Side-chain changes in a minibinder for a Spiribacter GST-domain protein

The target is a GST N-terminal domain-containing protein from Spiribacter.

Target sequence: MSIIMEKPTHLALYEHDLCGFCQMVRRSTQDLGLELESRNILREPDRRQELIDGGGKGMVPCLRLEYPDGRVEWLYESADIVDYLKRLDAEG

Starting minibinder: SKRRKREFFMNLFSGRAGERIWERYEDDDEAMIEVFARLYVRLHRDNIEEKIEMLEELVESYDDPEYRDLVRLMRRFIRRIRRVVREQ

The predicted pose of the binder on its target:
Amino acid sequence: MSIIMEKPTHLALYEHDLCGFCQMVRRSTQDLGLELESRNILREPDRRQELIDGGGKGMVPCLRLEYPDGRVEWLYESADIVDYLKRLDAEG
Amino acid sequence: SKRRKREFFMNLFSGRAGERIWERYEDDDEAMIEVFARLYVRLHRDNIEEKIEMLEELVESYDDPEYRDLVRLMRRFIRRIRRVVREQ
């Protein structure tokens, strides 16, 4: 069982167009070799409800991580998101 | 109202960093607007004119007198953003 170094199979960033810290995440990670799906909570209201239901708050940016076994994790705070994505890219 | 001002800025700057700025400056509108405007320009430096246009459209969407104070705050914020951009 490869629990310690399990890599997500899917990454989604919950964001909106006027969110300054969302822009910071995008800029800080744009050159990484990671696929990061955009889920815009203002353009797609269902995405806001997903964020609230799964992550616990309608705050952006938030990273949704899905793993091979279907498990989902939610990571808030732009600085933590950037740090995580850089580490993920460096290891991969 | 202070609640509406907070909601506006936290929508643009949600998270601990934005909350810290709000808590430090919530009683000083001019300082708050200055700090948030400089931060917004820094965060959006590659597309700031596009974001200004979006903010202006948002302001224009508020035509109810109930939101007059918020609209004034939003216009002050946009005006400060434009000033910061000119300084660069």
């Amino acid at each position: 069982m490869s629990i310690i170094m399990e890599k997500p199979t899917h990454l989604a960033l919950y964001e909106h167009d006027l969110c300054g810290f969302c822009q910071m995440v995008r800029r800080s990670t744009q050159d990484l070799g990671l696929e990061l799906e955009s889920r815009n909570i203002l353009r797609e209201p269902d995405r806001r409800q997903e964020l609230i239901d799964g992550g616990g708050k309608g705050m952006v940016p938030c990273l949704r991580l899905e793993y091979p076994d279907g498990r989902v994790e939610w990571l808030y705070e732009s600085a933590d998101i950037v740090d995580y994505l850089k580490r993920l890219d460096a290891e991969g | 109202s202070k609640r509406r001002k907070r909601e506006f800025f936290m929508n643009l700057f949600s998270g601990r960093a934005g909350e810290r700025i709000w808590e430090r400056y919530e009683d000083d509108d001019e300082a708050m607007i200055e700090v948030f405007a400089r931060l917004y320009v820094r965060l959006h430096r590659d597309n700031i004119e596009e974001k200004i246009e979006m903010l202006e459209e948002l302001v224009e969407s508020y035509d109810d007198p109930e939101y007059r104070d918020l609209v004034r705050l939003m216009r002050r914020f946009i005006r400060r953003i434009r000033r910061v951009v000119r300084e660069q």

Every structure and binding outcome described here is computed, and none has been measured.

The first round makes the change R45->D in a binder loop, where the arginine rests against the target's R27 and brings two positive charges together. Predicted affinity is much higher, and this variant becomes the parent, the design on which further changes are made. D45 forms a salt bridge with R27, so the gain probably comes from turning repulsion into attraction. Elsewhere, the binder's Y40 gains packing against target L18 while its L12 loses it, and its L43 gives up a backbone hydrogen bond to R27.

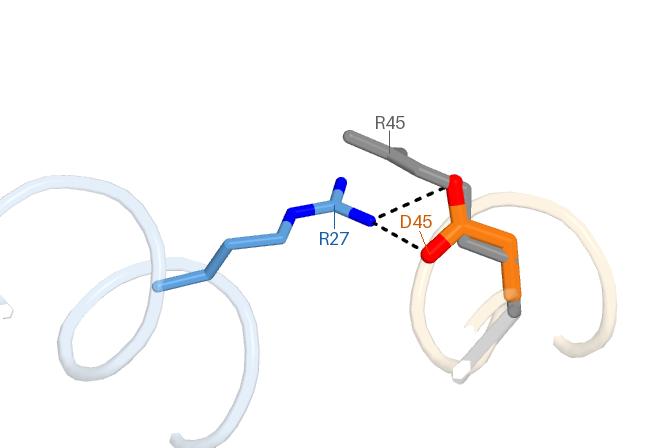
R45->D beside target R27, with the old side chain in gray, the new one in orange and the target in blue. Throughout, dashed lines are the polar contacts of just the one model drawn; some don't hold up in repeat predictions, and the text doesn't count them.

L43->I alters a leucine in the binder's third helix that lies against the target's helical residues G20, F21 and M24. The variant comes out far behind in the prediction, and L43 stays. No reliable bound arrangement emerges. Isoleucine is just as large and hydrophobic as leucine but branches nearer the backbone, which suggests that shape matters on this patch.

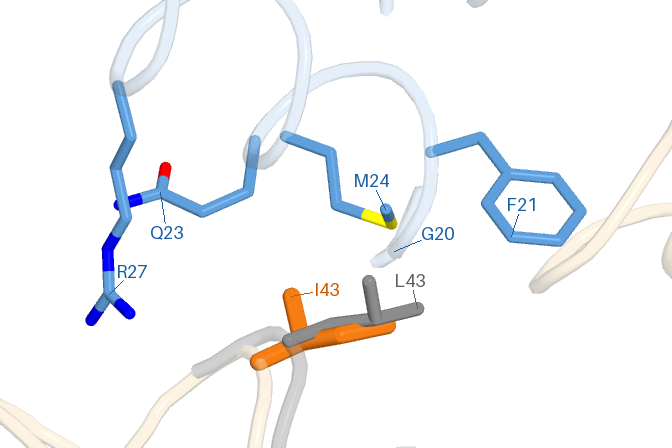
L43->I with target G20, F21, Q23, M24 and R27.

D45->V replaces the aspartate that pairs with target R27. Predicted affinity is about the same, and the parent keeps D45. Valine only grazes R27, and the binder's Y40 loses its packing on target L18. Since the salt bridge can go at so little cost, the earlier gain may owe more to removing the arginine than to adding a negative charge.

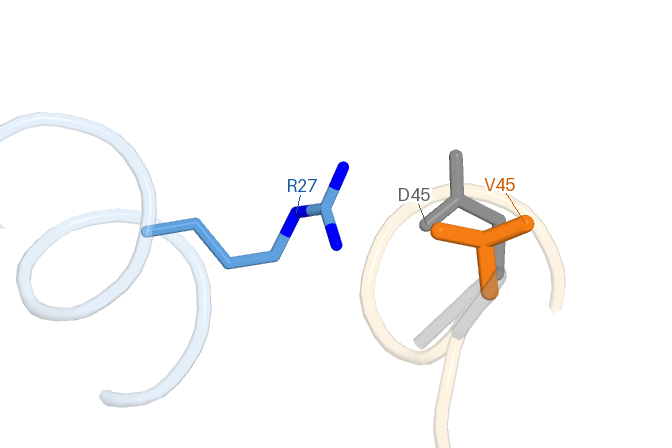
D45->V next to target R27.

In another binder loop, F13 leans on the target's F21. With F13->H, predicted affinity is far lower, and the change is dropped. The variant cannot be placed on the target with confidence. Histidine offers a smaller, more polar ring, probably a poor partner for the nonpolar surface of F21.

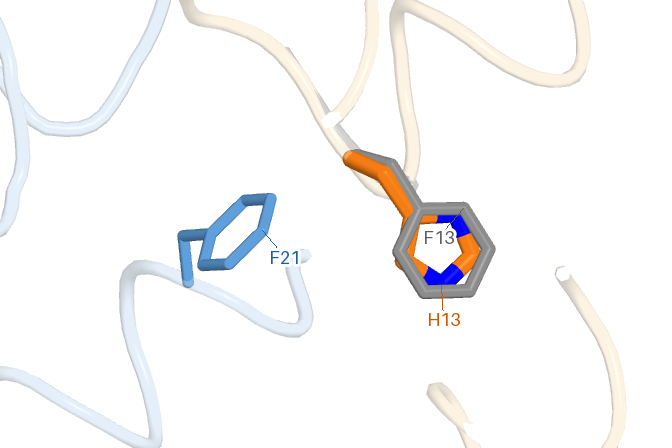
F13->H beside target F21.

Y40->R changes a third-helix tyrosine that both touches target L18 and hydrogen-bonds to its backbone. The prediction puts the parent far ahead, so Y40 remains. The variant's contacts are uncertain. Arginine can donate hydrogen bonds too, but a flexible, charged chain is presumably no substitute for a rigid ring beside a leucine.

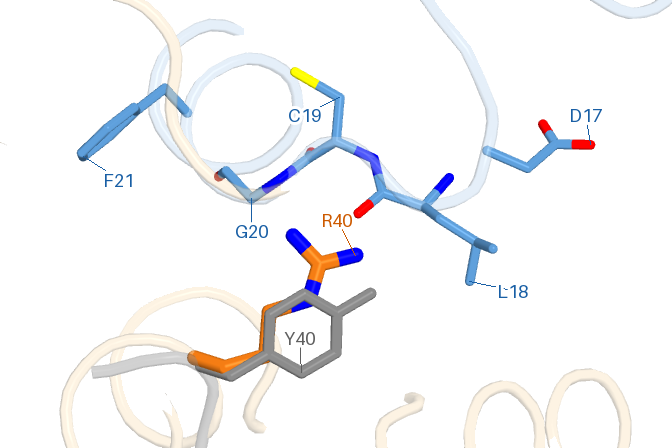
Y40->R laid onto the parent's pose, with target D17, L18, C19, G20 and F21.

The parent's loop residue S14 touches target M59, and the next round tries S14->I. This variant falls far behind in the prediction and is set aside. It has no dependable pose. A hydrophobic group might seem to suit a methionine, but bulk that branches so near the backbone may not fit here.

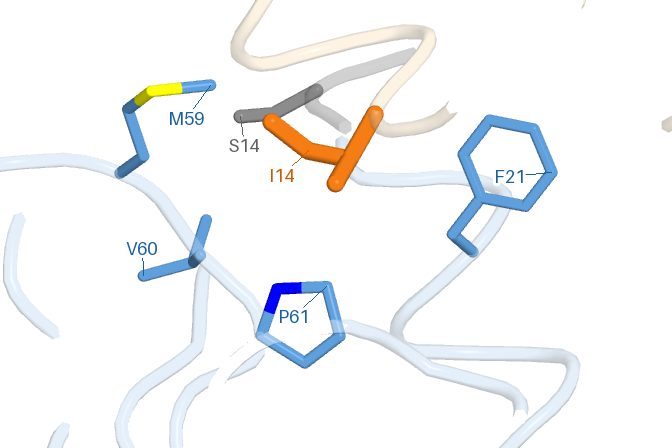
S14->I among target F21, M59, V60 and P61.

S14->P exchanges the same serine, next to target M59, for proline. Predicted affinity is much lower, and the parent is unchanged. The modelled complex is again uncertain. Proline restricts the backbone and lacks an amide hydrogen, either of which could disturb the loop that also carries the binder's F13.

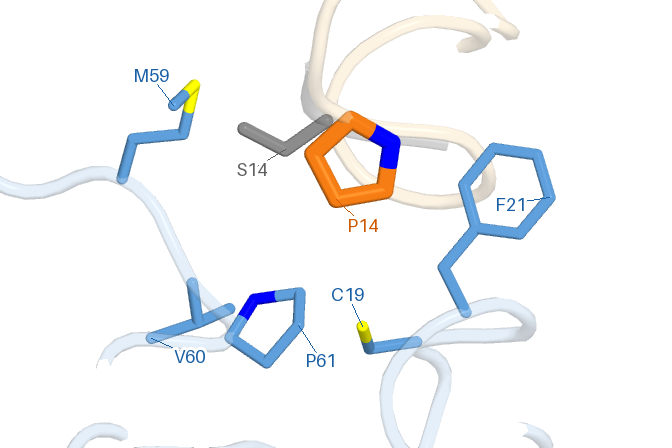
S14->P with target C19, F21, M59, V60 and P61.

S14->H puts a polar ring in place of the serine that meets target M59. The variant comes out ahead in the prediction and becomes the parent. H14 keeps the M59 contact, lies against target K57 and hydrogen-bonds to it, while the binder's Y40 loses its packing on target L18. The flat ring may reach along this target loop without the strain that isoleucine or proline would bring.

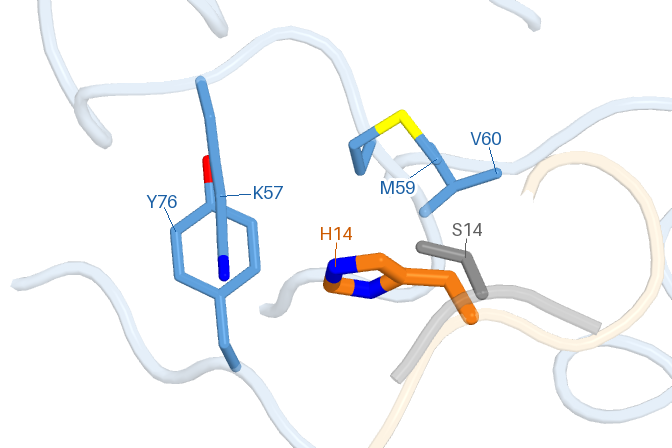
S14->H with target K57, M59, V60 and Y76.

R16, in the binder's second helix, rests on target E77, makes a backbone hydrogen bond with it and forms a salt bridge with target D80. The change R16->L gives a far lower predicted affinity and is not kept. No convincing complex results. Leucine cannot pair with either carboxylate, and a nonpolar group probably sits badly on this acidic patch.

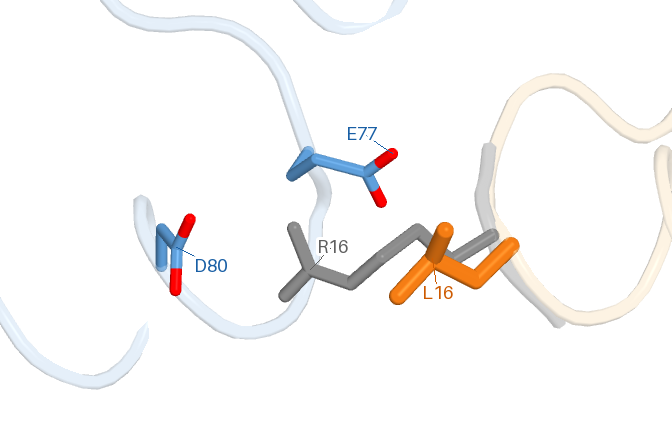
R16->L facing target E77 and D80.

L55->I alters a fourth-helix leucine in contact with target L18. Variant and parent finish roughly level in the prediction, and L55 is retained. Isoleucine touches L18 as well, so this hydrophobic contact appears to accept either branching pattern.

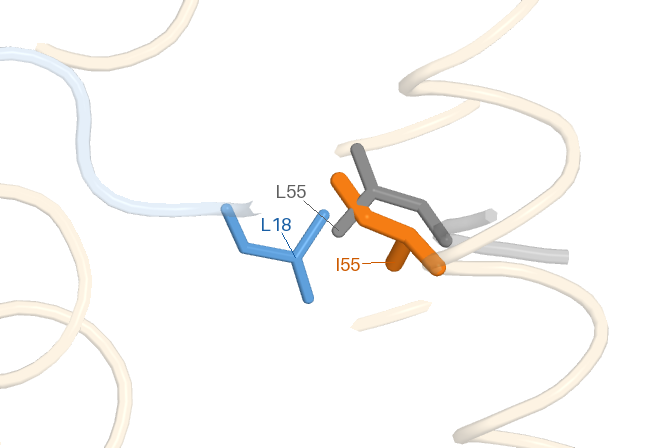
L55->I against target L18.

H14->M replaces the histidine that hydrogen-bonds to target K57 and lies against K57 and M59. Predicted affinity is far lower, so H14 stays. Where the variant would sit is unclear. Methionine is unbranched, so branching cannot be the whole difficulty at this position; taken with isoleucine, it suggests that large aliphatic side chains fit poorly.

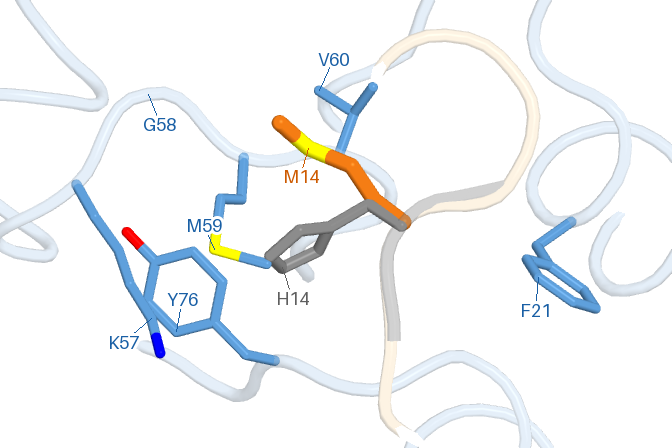
H14->M among target F21, K57, G58, M59, V60 and Y76.

In the parent's first helix, L12 touches target L18 and shares a backbone-to-backbone hydrogen bond with target G20. L12->I comes out far behind in the prediction and is discarded. The variant lacks a trustworthy pose. A bond between backbones requires close approach, which a branch next to the main chain could obstruct.

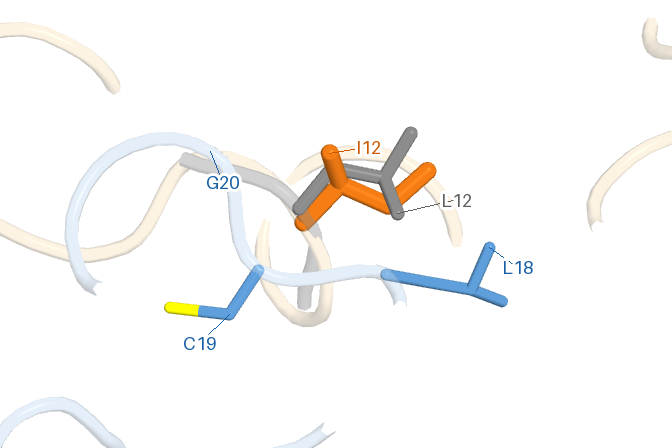
L12->I beside target L18, C19 and G20.

R16->S puts a short polar side chain where arginine lies along target E77 and pairs with target D80. Predicted affinity is much lower, and the parent keeps R16. Serine preserves the backbone hydrogen bond to E77 and adds a hydrogen bond of its own to that residue, but the packing and salt bridge are gone. Together with the leucine result, this points to a need for arginine's reach and charge.

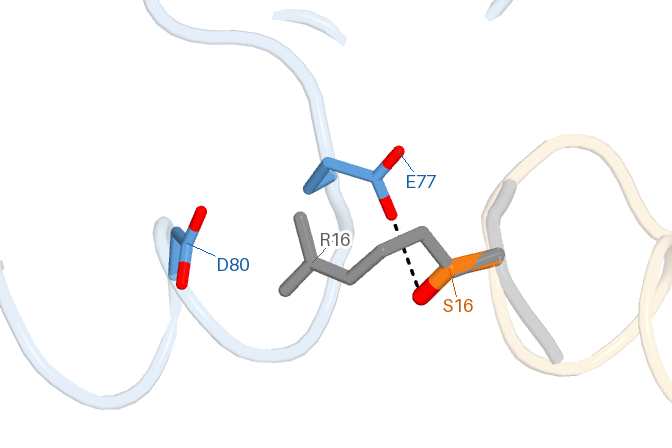
R16->S with target E77 and D80.

H14->A trims to a methyl group the side chain that engages target K57 and M59. The prediction shows little difference, and H14 remains in the parent. Alanine touches M59 but not K57, so the K57 hydrogen bond seems dispensable. The contacts therefore do not fully explain histidine's advantage over serine.

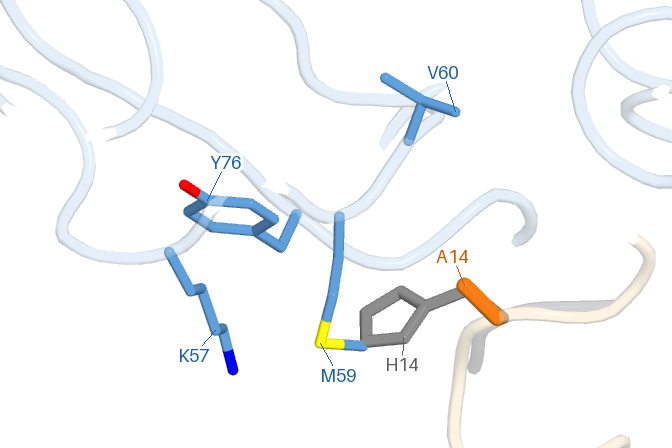
H14->A with target K57, M59, V60 and Y76.

L43->A shortens the leucine that covers target G20, F21 and M24. The variant trails far behind in the prediction and is not carried forward. Its placement on the target is unreliable. Alanine probably leaves the hydrophobic patch uncovered, and the isoleucine result suggests that this site needs leucine's shape as well as its volume.

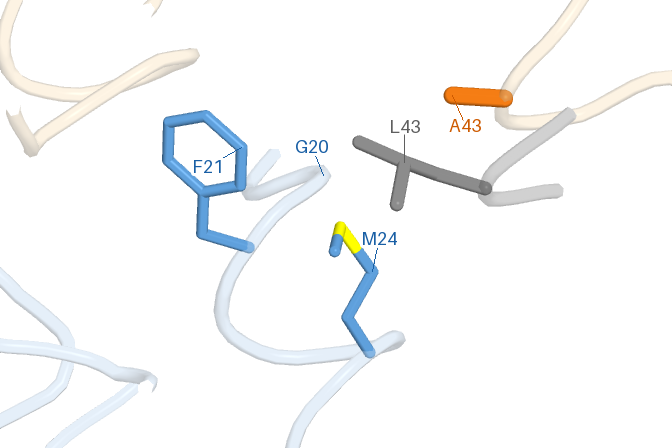
L43->A over target G20, F21 and M24.

N11->F changes a first-helix asparagine whose contact with the target is a backbone hydrogen bond to H16. Predicted affinity is much higher, and the variant takes over as parent. F11 keeps that bond and settles against target H16, L18 and L42. The ring likely buries a largely nonpolar surface that asparagine leaves unused.

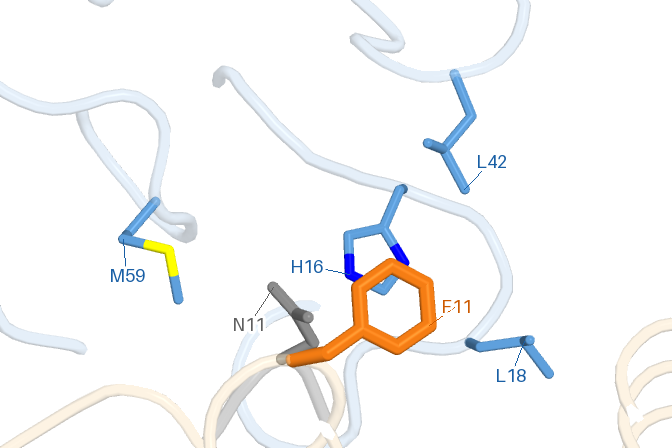
N11->F among target H16, L18, L42 and M59.

F11->H swaps the ring that lies on target H16, L18 and L42 for a smaller, more polar one. It comes out behind in the prediction, and F11 is kept. Histidine retains the backbone bond and the packing with H16 but loses both leucines, which supports the idea that they supply much of phenylalanine's benefit.

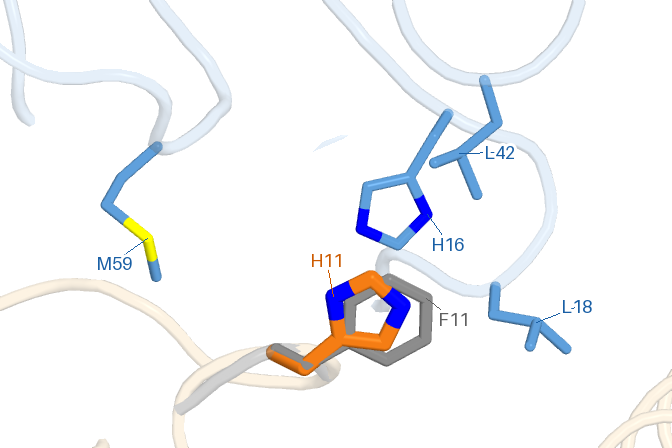
F11->H with target H16, L18, L42 and M59.

The best design overall carries N11->F, S14->H and R45->D. Its modelled interface is confident, and its predicted affinity is far higher than that of the starting design.

Final sequence: SKRRKREFFMFLFHGRAGERIWERYEDDDEAMIEVFARLYVRLHDDNIEEKIEMLEELVESYDDPEYRDLVRLMRRFIRRIRRVVREQ

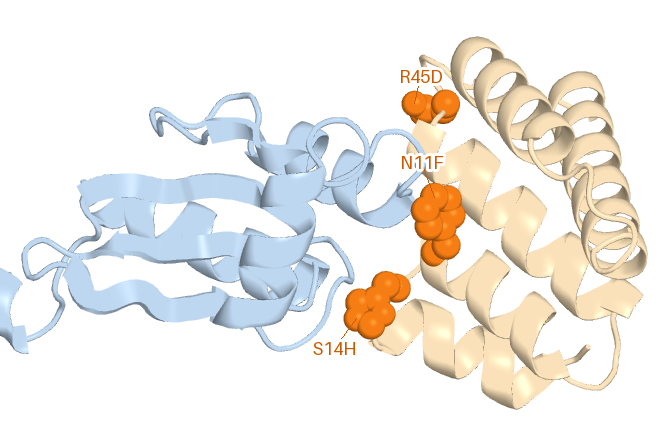
The whole final complex, with the target in pale blue, the binder in pale orange and the side chains that differ from the start as orange spheres.

Against this target, the predictions favor closely fitted hydrophobic side chains around L18, G20 and F21. On the binder, that means phenylalanine at 11 to reach target L18 and L42, phenylalanine at 13 against target F21, leucine at 12 and 43, and tyrosine at 40 to bond with the backbone of target L18. Histidine at 11 or 13, isoleucine at 12 or 43, alanine at 43 and arginine at 40 all lower predicted affinity, whereas position 55 accepts leucine or isoleucine.

Around that core, the predictions favor respecting the target's charges. Binder position 16 does best with arginine, which in the final model forms salt bridges with target E77 and D80; neither leucine nor serine replaces it. Position 45, facing target R27, should avoid a positive side chain, with aspartate and valine serving about equally. At position 14, beside target M59, histidine or alanine is preferred, and isoleucine, methionine and proline are best avoided.